Mutating an antibody Fv against a DUF2795 domain-containing protein

Target, from an Armatimonadota bacterium (possibly one domain of the protein): MGGGFGAFLAHSNIVNFIKDVDFPCSKQDLINHAEDHNAPQKIIEALEKLPDKEYTSIADVTENMVKSKV

Starting antibody Fv: VH: EVQLVESGGGLVQPGGSLRLSCAASGFTISDYFIHWVRQAPGKGLEWVAYILPAADLIYYADSVKGRFTISADTSKNTAYLQMNSLRAEDTAVYYCARSSEESGGFALAYWGQGTLVTVSS VL: DIQMTQSPSSLSASVGDRVTITCRASQSINNLLAWYQQKPGKAPKLLIYSATSLQSGVPSRFSGSRSGTDFTLTISSLQPEDFATYYCQQILIFPYTFGQGTKVEIK

Co-folded model of the target and the binder:
């Protein structure tokens, strides 16, 4: 996923919408934060594919995006 | 062939304004993140901002937030950096750049030649 | 913000030397790191993306590696055209910060 319309769903772009979230946090905390920062619906849908676990960092989120094929 | 050409640099006094252009060819800028990266004389590289024009997604470095505005005119296939309230520390060569799909997201595979902005009394 | 600490700031080497440049991220960035080469008066050139992947057209003497938050650019046998300044950049999250650079000079 990259370049053209694929760039919109690049993992680095998705996590820009959760910059400054307080870690540790839940998946729902990530989604709430992204919604509060006006993330488009496709970004929210991508976050919803993440596993329900405690997240510890932006890097942890991106690692789980890879595992979940987000 | 992907090309990026910056223009609009020059000498400006502190507090002044300047608009840089990044003219793109070989691709449609609306579909790509276009970045601005600057380099003060004799110094390292500093990421400044990017835009994804099709989605109007824009982010800035804190050092320029509130003073610089990135934009794009897709009919001219050109991105812009409007620089206001310029300070001496904004003196730099300004590059525009684009990732490629091969280079994995935001690694900057294509660069312009740069345009020099000098902010001096 | 993620800080990228690059070392050394400069080094002197001879043609044929093996050169190693390191970059450390202040926090995990996974493999989301790029390496660039810059010659005086020129724009940077992408060498390595995703920490270890060689950009198209870059000679195979360049390689990248990662151990945790420590990243290494290696030039296996330095060539005359490799005298330049090298930068790392984290590409995980904005601001997409660069290291301070490593200048490779002729000994």
């Amino acid at each position: 996923m990259g370049g053209g319309f694929g760039a919109f769903l690049a993992h680095s772009n998705i996590v820009n919408f959760i910059k400054d979230v307080d870690f540790p946090c839940s998946k729902q905390d990530l989604i709430n934060h992204a919604e509060d920062h006006n993330a488009p619906q496709k970004i929210i849908e991508a976050l919803e594919k993440l596993p329900d676990k405690e997240y510890t960092s932006i890097a942890d989120v991106t690692e789980n995006m890879v595992k979940s094929k987000v | 062939e992907v090309q990026l050409v910056e223009s609009g640099g020059g000498l400006v006094q502190p507090g002044g304004s300047l608009r840089l252009s990044c003219a793109a060819s070989g691709f449609t800028i609306s579909d790509y993140f276009i970045h601005w990266v600057r380099q003060a004389p004799g110094k390292g590289l500093e990421w400044v901002a990017y835009i994804l024009p099709a989605a109007d997604l824009i982010y800035y470095a804190d050092s320029v937030k509130g003073r610089f505005t990135i934009s794009a005119d897709t009919s001219k296939n050109t991105a812009y950096l409007q620089m206001n309230s310029l300070r001496a520390e904004d003196t730099a060569v300004y590059y525009c750049a684009r990732s490629s799909e091969e280079s994995g997201g935001f690694a900057l595979a294509y660069w312009g030649q740069g345009t020099l902005v000098t902010v001096s009394s | 913000d993620i800080q990228m600490t690059q070392s050394p700031s400069s080094l002197s080497a001879s043609v044929g030397d093996r050169v190693t440049i390191t970059c450390r991220a202040s926090q995990s960035i996974n493999n989301l790191l790029a390496w660039y080469q810059q010659k005086p008066g020129k724009a940077p050139k992408l060498l390595i993306y995703s920490a270890t992947s060689l950009q198209s057209g870059v000679p195979s003497r360049f390689s990248g590696s990662r151990s945790g938050t420590d990243f290494t650019l290696t030039i296996s046998s330095l060539q005359p055209e490799d005298f330049a300044t090298y930068y790392c950049q984290q590409i995980l999250i904005f601001p997409y910060t660069f290291g301070q650079g490593t200048k490779v000079e002729i000994k």

The site spans a glycine-rich loop (Gly2 to Gly4), a mostly helical stretch from Phe5 to Lys19, and a helical patch around Ile58, Ala59 and Thr62. Binder residues carry H: or L: for the heavy or light chain and are numbered sequentially along each. Unprefixed residues belong to the target. Nothing here is measured in a laboratory: every structure and every outcome is a computer prediction. Each round mutates the best design so far, called the parent sequence.

Round 1. H:Leu52 in CDR-H2 rests on Phe8, H:Ser100 in CDR-H3 has no stable contact, and L:Phe94 in CDR-L3 lies against Asn16 and Lys19. What consequence is H:p.Leu52Ile/H:p.Ser100Asp/L:p.Phe94Tyr predicted to have for binding? Result: Predicted binding becomes stronger, and this becomes the parent sequence. H:Ile52 meets Asn13 instead of Phe8, L:Tyr94 retains the old contacts, including a backbone hydrogen bond to Lys19, and H:Asp100 stays clear of the target. Nearby, H:Phe33 gains Ala10. The fit may be snugger, but no single mutation can be credited.

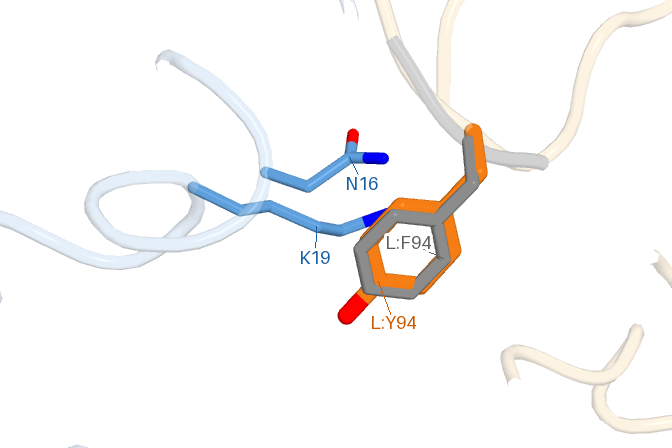
L:p.Phe94Tyr beside Asn16 and Lys19, with the old side chain gray, the new one orange and target residues blue. These views use one predicted model apiece and draw its polar contacts as dashes; only those that persist from model to model count as bonds in the text.

Round 2. In CDR-H1, H:Asp31 touches Gly4 and forms a backbone hydrogen bond with it, while H:Tyr32 grazes it. L:Ser28 in CDR-L1 brushes Ala59. How would H:p.Asp31Ile/H:p.Tyr32His/L:p.Ser28Asp change the modelled interaction? Result: It would weaken it, so the parent sequence stays. L:Asp28 sits against Ala59, but both heavy-chain positions let go. The binder settles differently, and H:Phe33 trades Ala7, Ala10 and Asn13 for Leu9. Losing the hold on the glycine loop may be responsible.

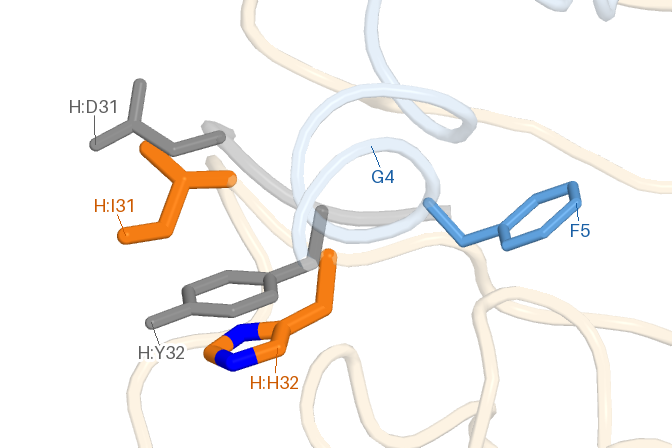
H:p.Asp31Ile/H:p.Tyr32His near Gly4 and Phe5.

Round 3. H:Tyr59 in CDR-H2 leans on Asn16, L:Ile91 in CDR-L3 skims Ser12, and L:Tyr94 covers Asn16 and Lys19. Does H:p.Tyr59Arg/L:p.Ile91Leu/L:p.Tyr94His hurt or help predicted binding? Result: It hurts badly and is dropped. The model cannot place the binder reliably, so there are no new contacts to read. Replacing both tyrosines around Asn16 with more polar side chains is a plausible cause.

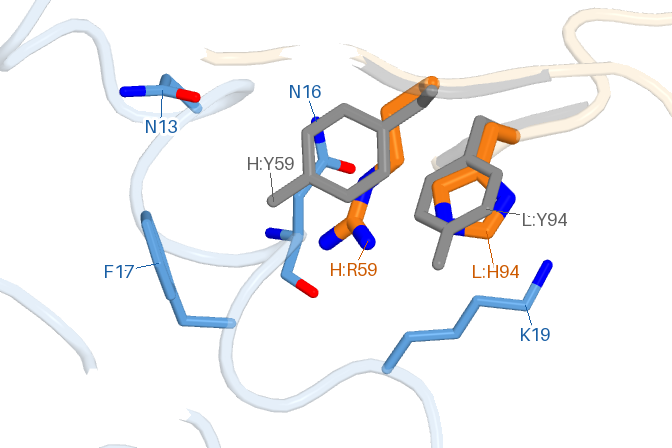
H:p.Tyr59Arg/L:p.Tyr94His overlaid on the parent pose, with Asn13, Asn16, Phe17 and Lys19.

Round 4. L:Leu92 in CDR-L3 nestles against Ile58, Ala59 and Thr62. Is L:p.Leu92Tyr expected to be harmful or helpful to the complex? Result: Very harmful; no dependable complex is predicted, and leucine stays. This small, largely nonpolar patch probably suits a compact aliphatic side chain better than a long, rigid ring.

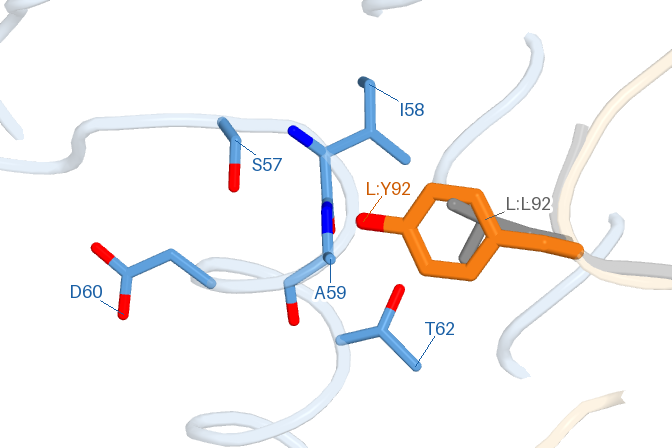
L:p.Leu92Tyr overlaid on the parent pose, near Ile58, Ala59 and Thr62.

Round 5. H:Tyr59 presents its ring to Asn16. Is the H:p.Tyr59Arg variant likely to gain or lose predicted affinity? Result: It is predicted to lose a great deal and is discarded. Its placement is uncertain, and this mutation alone is enough to produce a drop like that of round 3. A flexible, charged arginine presumably cannot replace the broad aromatic surface.

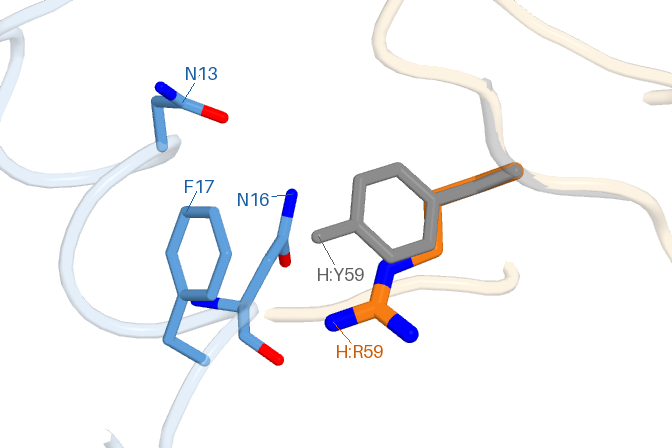
H:p.Tyr59Arg overlaid on the parent pose, with Asn13, Asn16 and Phe17.

Round 6. H:Tyr50 in CDR-H2 and L:Tyr96 in CDR-L3 hydrogen-bond to Asn16, which H:Tyr59 also touches. If H:p.Tyr50Ser/H:p.Tyr59Phe/L:p.Tyr96Pro were the only difference from the parent sequence, would predicted binding remain the same? Result: No, it would fall sharply, and the variant is dropped. No trustworthy arrangement emerges. Much of the cradle around Asn16 is removed at once, and proline may also distort CDR-L3, so the blame cannot be divided.

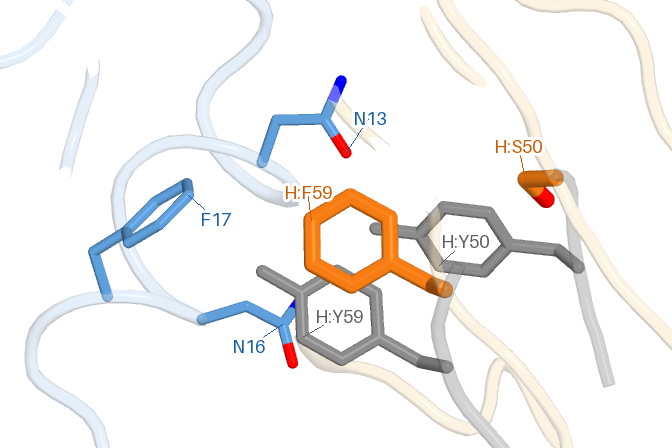
H:p.Tyr59Phe/H:p.Tyr50Ser near Asn13, Asn16 and Phe17.

Round 7. L:Asn30 in CDR-L1 touches Ala59 and hydrogen-bonds to its backbone. What does L:p.Asn30Trp do to predicted binding? Result: Predicted binding becomes much weaker, with no reliable placement, so asparagine stays. The bulky indole probably fits poorly this close to the helix and is unlikely to reproduce the small amide's hydrogen bond.

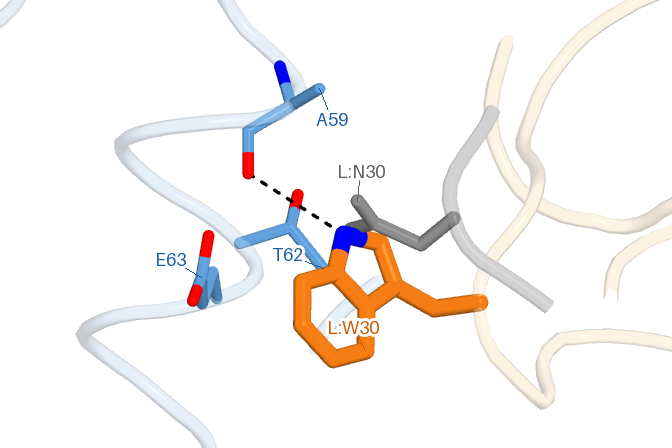
L:p.Asn30Trp beside Ala59, Thr62 and Glu63.

Round 8. H:Ile52 sits against Asn13. How would H:p.Ile52Ser change the modelled interaction? Result: It would weaken it greatly, and isoleucine is kept. Serine makes no lasting contact. H:Leu57 picks up Asn13, but H:Phe33 loses Ala10 and H:Ala55 loses Phe8. Since leucine and isoleucine both reach the target, nonpolar bulk here seems to fill space and support neighbouring contacts.

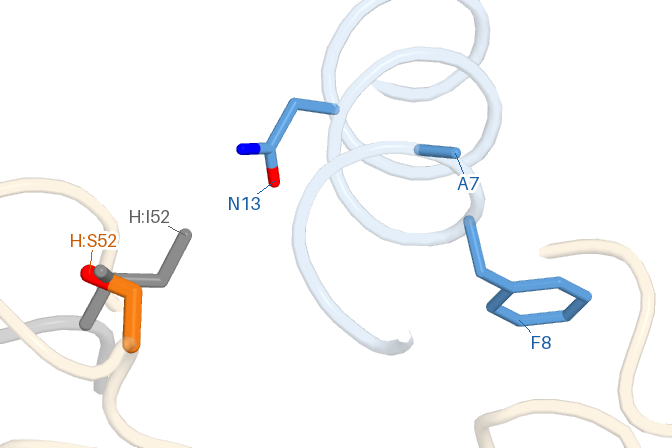
H:p.Ile52Ser with Ala7, Phe8 and Asn13.

Round 9. H:Tyr59 lies against Asn16 in the parent sequence. Does H:p.Tyr59His hurt or help predicted binding? Result: It hurts severely and is not retained. The model finds no convincing complex. Aromatic character alone appears insufficient, perhaps because histidine is smaller and more polar than tyrosine.

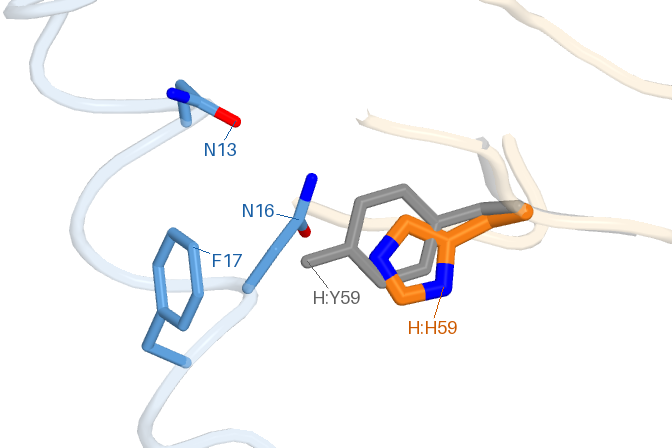
H:p.Tyr59His overlaid on the parent pose, with Asn13, Asn16 and Phe17.

Round 10. L:Ile93 in CDR-L3 contacts Val15, Asn16 and Lys19. Is L:p.Ile93Thr expected to be harmful or helpful to the complex? Result: Strongly harmful; the predicted placement becomes unreliable, and isoleucine stays. Threonine keeps the branched shape but is shorter and polar, so it probably covers Val15 and the hydrocarbon stem of Lys19 less well.

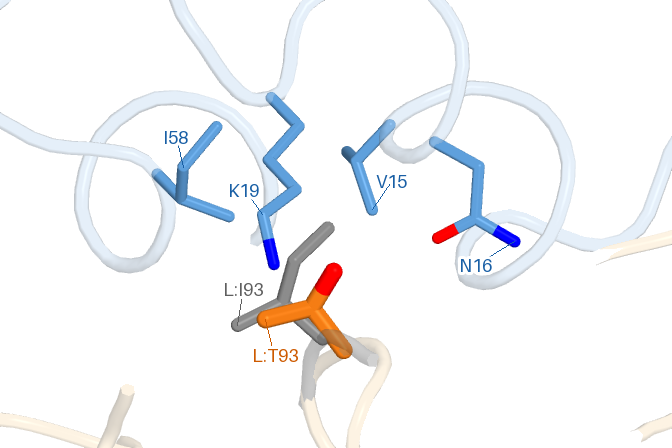
L:p.Ile93Thr overlaid on the parent pose, among Val15, Asn16, Lys19 and Ile58.

Round 11. H:Tyr50 and H:Tyr59 engage Asn16, and L:Asn30 bonds to the backbone of Ala59. Is the H:p.Tyr50Thr/H:p.Tyr59Trp/L:p.Asn30Met variant likely to gain or lose predicted affinity? Result: Likely neither; predicted affinity roughly holds, and the parent sequence stays. H:Thr50 falls out of contact, but H:Trp59 spans Asn16 and Phe17, and L:Met30 stretches across Ala59, Thr62 and Glu63. The wider packing may offset the lost hydrogen bonds, which do not appear indispensable.

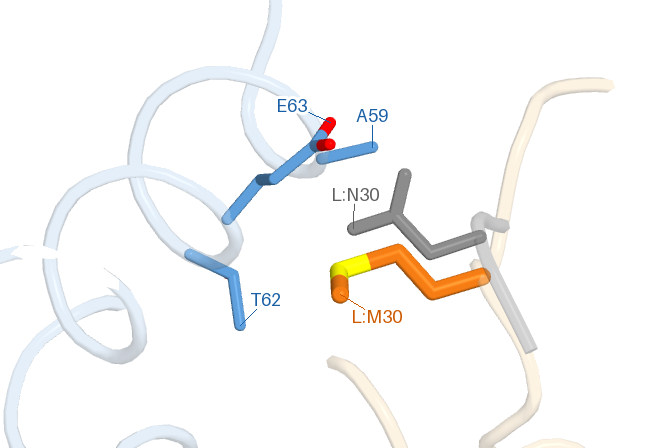
L:p.Asn30Met with Ala59, Thr62 and Glu63.

Round 12. H:Phe106 in CDR-H3 rests against Ser12. If H:p.Phe106Gln were the only difference, would predicted binding remain the same? Result: No, it would increase, and this becomes the parent sequence. Glutamine keeps the contact and adds a hydrogen bond to Ser12, suggesting that this polar spot prefers an amide to a nonpolar ring. L:Ile93 exchanges Asn16 for Ile58 and H:Asp31 gains Gly3. The improvement comes even though L:Tyr96 loses its bond to Asn16.

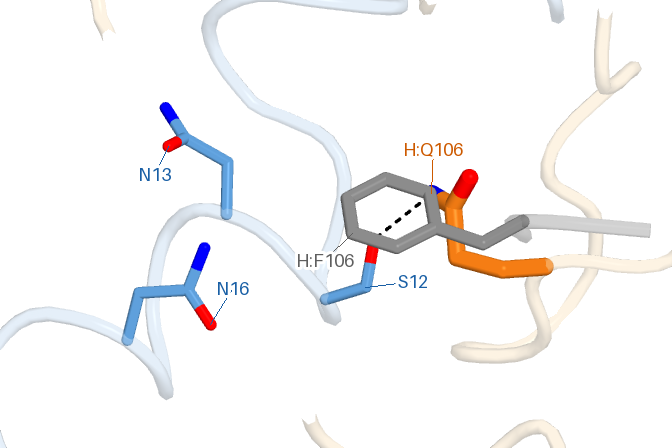
H:p.Phe106Gln near Ser12, Asn13 and Asn16.

Round 13. H:Tyr59 touches Asn16, L:Asn30 bonds to Ala59, and L:Pro95 in CDR-L3 just reaches Lys19. What consequence is H:p.Tyr59His/L:p.Asn30Lys/L:p.Pro95Leu predicted to have for binding? Result: Predicted binding becomes far weaker, with no credible placement, and the variant is discarded. H:His59 was already damaging alone in round 9, so little can be learned about the other two mutations.

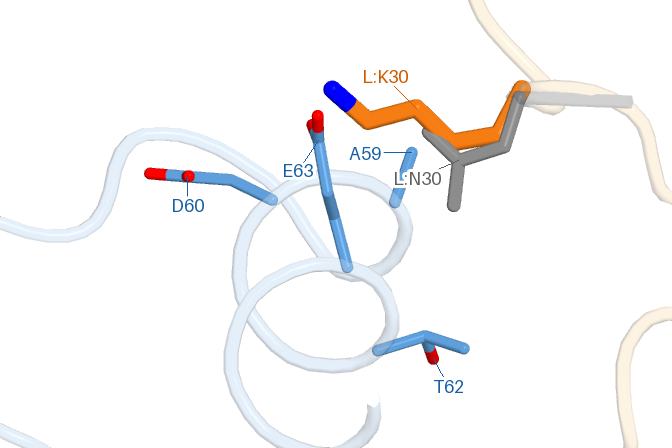
L:p.Asn30Lys overlaid on the parent pose, near Ala59, Asp60, Thr62 and Glu63.

Round 14. H:Asp31 contacts Gly3 and Gly4, H:Gly104 in CDR-H3 grazes His11, Ser12 and Thr62, and L:Ile91 now has no stable contact. How would H:p.Asp31Lys/H:p.Gly104Tyr/L:p.Ile91Ser change the modelled interaction? Result: It would weaken it greatly, so none is kept. The binder moves: H:Lys31 meets Phe8, H:Tyr104 meets Gly4 and His11, and L:Ser91 brushes Ser12. H:Phe33, H:Ile52 and H:Leu57 lose Ala7, Asn13 and Phe8 respectively. A large ring replacing glycine may force the move, though it is not tested alone.

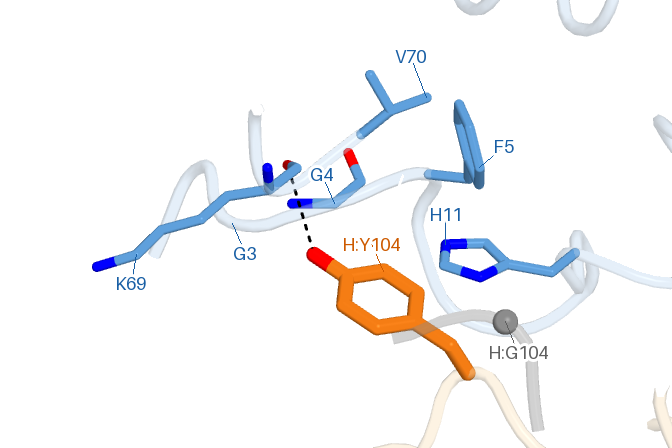
H:p.Gly104Tyr near Gly3, Gly4, Phe5 and His11, with the parent binder overlaid on the new pose.

Round 15. L:Tyr94 lies along Asn16 and Lys19, with a backbone hydrogen bond to the latter. Does L:p.Tyr94His hurt or help predicted binding? Result: It hurts greatly, leaving the placement in doubt, and tyrosine stays. Histidine could in principle make the same backbone bond, so the larger, more hydrophobic ring shared by phenylalanine and tyrosine is probably what matters.

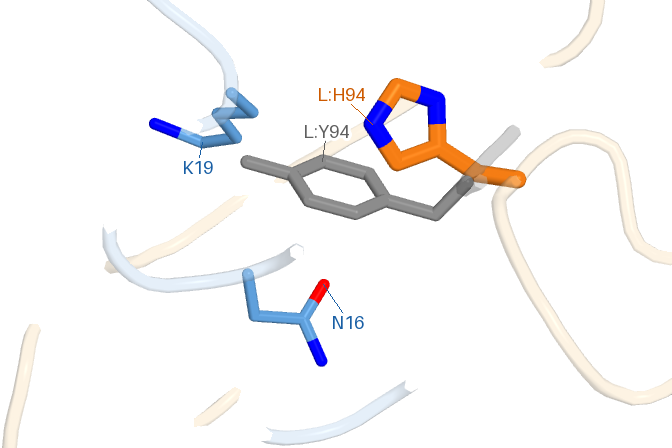
L:p.Tyr94His beside Asn16 and Lys19.

Round 16. H:Tyr50 bonds to Asn16, H:Leu57 in CDR-H2 rests on Phe8, and H:Ser103 in CDR-H3 skims Thr62 and Val66. Is H:p.Tyr50Ile/H:p.Leu57Phe/H:p.Ser103Leu expected to be harmful or helpful to the complex? Result: Very harmful in the prediction, and it is dropped. H:Ile50 and H:Leu103 find no lasting partner. H:Phe57 contacts Asn16 instead of Phe8, while H:Tyr59 loses Asn16. Unlike in round 11, nothing seems to compensate for removing H:Tyr50, although any of the mutations could contribute.

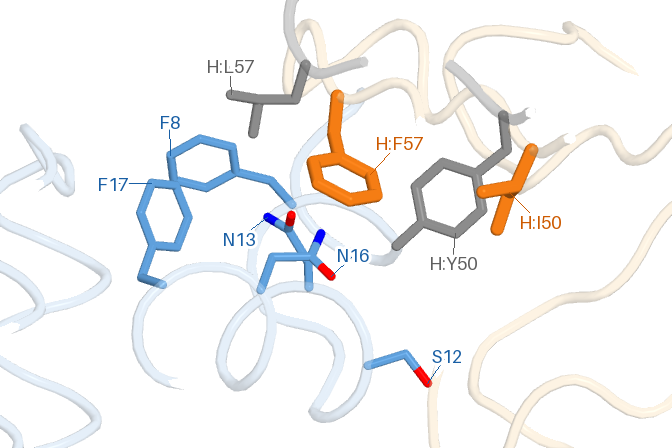
H:p.Leu57Phe/H:p.Tyr50Ile with Phe8, Asn13, Asn16 and Phe17.

Round 17. H:Ala55 in CDR-H2 touches Phe8, H:Gly104 grazes His11, Ser12 and Thr62, and L:Ser28 brushes Ala59. Is the H:p.Ala55Phe/H:p.Gly104Ser/L:p.Ser28Pro variant likely to gain or lose predicted affinity? Result: It is predicted to gain, and becomes the parent sequence. H:Phe55 sets a ring against Phe8, H:Ser104 touches and hydrogen-bonds to His11, and L:Pro28 only skims Ser57 and Ala59. Aromatic packing and the new bond are both plausible contributors, but their shares are unknown.

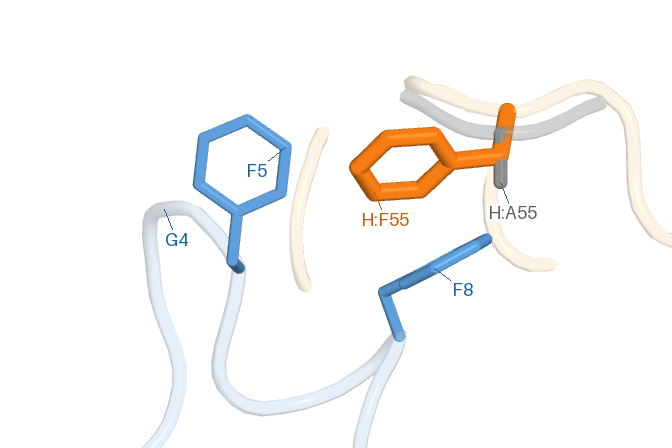
H:p.Ala55Phe near Gly4, Phe5 and Phe8.

Round 18. H:Ser104 bonds to His11, L:Asn30 bonds to Ala59, and L:Leu32 in CDR-L1 lightly touches Thr62. If H:p.Ser104Tyr/L:p.Asn30Phe/L:p.Leu32Tyr were the only difference, would predicted binding remain the same? Result: No, it would decrease, so the parent sequence stays. H:Tyr104 reaches Val66, L:Phe30 meets Glu63 and L:Tyr32 lies on Thr62. The bonds to His11 and Ala59 disappear, and H:Glu101 loses Ala10. The added rings apparently do not repay those losses.

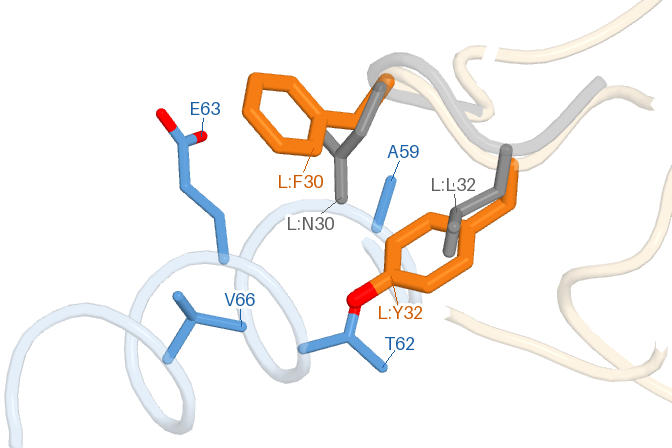
L:p.Asn30Phe/L:p.Leu32Tyr with Ala59, Thr62, Glu63 and Val66.

The best design overall comes from round 17 and carries the mutations of rounds 1, 12 and 17. It is predicted to be far better than the start, and its interface is modelled with confidence.

Final sequence: VH: EVQLVESGGGLVQPGGSLRLSCAASGFTISDYFIHWVRQAPGKGLEWVAYIIPAFDLIYYADSVKGRFTISADTSKNTAYLQMNSLRAEDTAVYYCARSDEESSGQALAYWGQGTLVTVSS VL: DIQMTQSPSSLSASVGDRVTITCRASQPINNLLAWYQQKPGKAPKLLIYSATSLQSGVPSRFSGSRSGTDFTLTISSLQPEDFATYYCQQILIYPYTFGQGTKVEIK

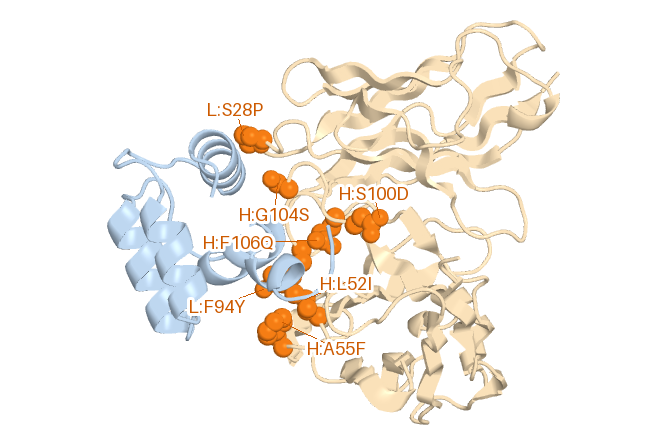
The final complex, with the target pale blue, the binder pale orange and side chains that differ from the start as orange spheres.

What does this target want from a binder? The predictions favor large aromatic rings around Asn16 and Lys19: tyrosine at H:59, with tryptophan tolerated in one combination, and tyrosine or phenylalanine at L:94. They favor aliphatic side chains at L:92 against Ile58, Ala59 and Thr62, at L:93 against Val15, Lys19 and Ile58, and at H:52 against Ala7 and Asn13. In the best design, H:Phe55 and H:Leu57 cover Phe8, and H:Phe33 covers Ala7 and Ala10.

Polar contacts complete the modelled interface. H:Gln106 at Ser12 has the clearest support, since it improves the prediction on its own. H:Ser104 bonds to His11, H:Glu101 to Ser12, H:Tyr50 to Asn16, H:Asp31 to the Gly4 backbone and L:Asn30 to the Ala59 backbone, while L:Asp1 forms a salt bridge with Lys19.

The predictions argue against arginine or histidine at H:59, histidine at L:94, serine at H:52, threonine at L:93, tyrosine at L:92 and tryptophan at L:30. Tyrosine at H:104 and replacements of H:Asp31 also look unfavorable, though they appear only alongside other mutations.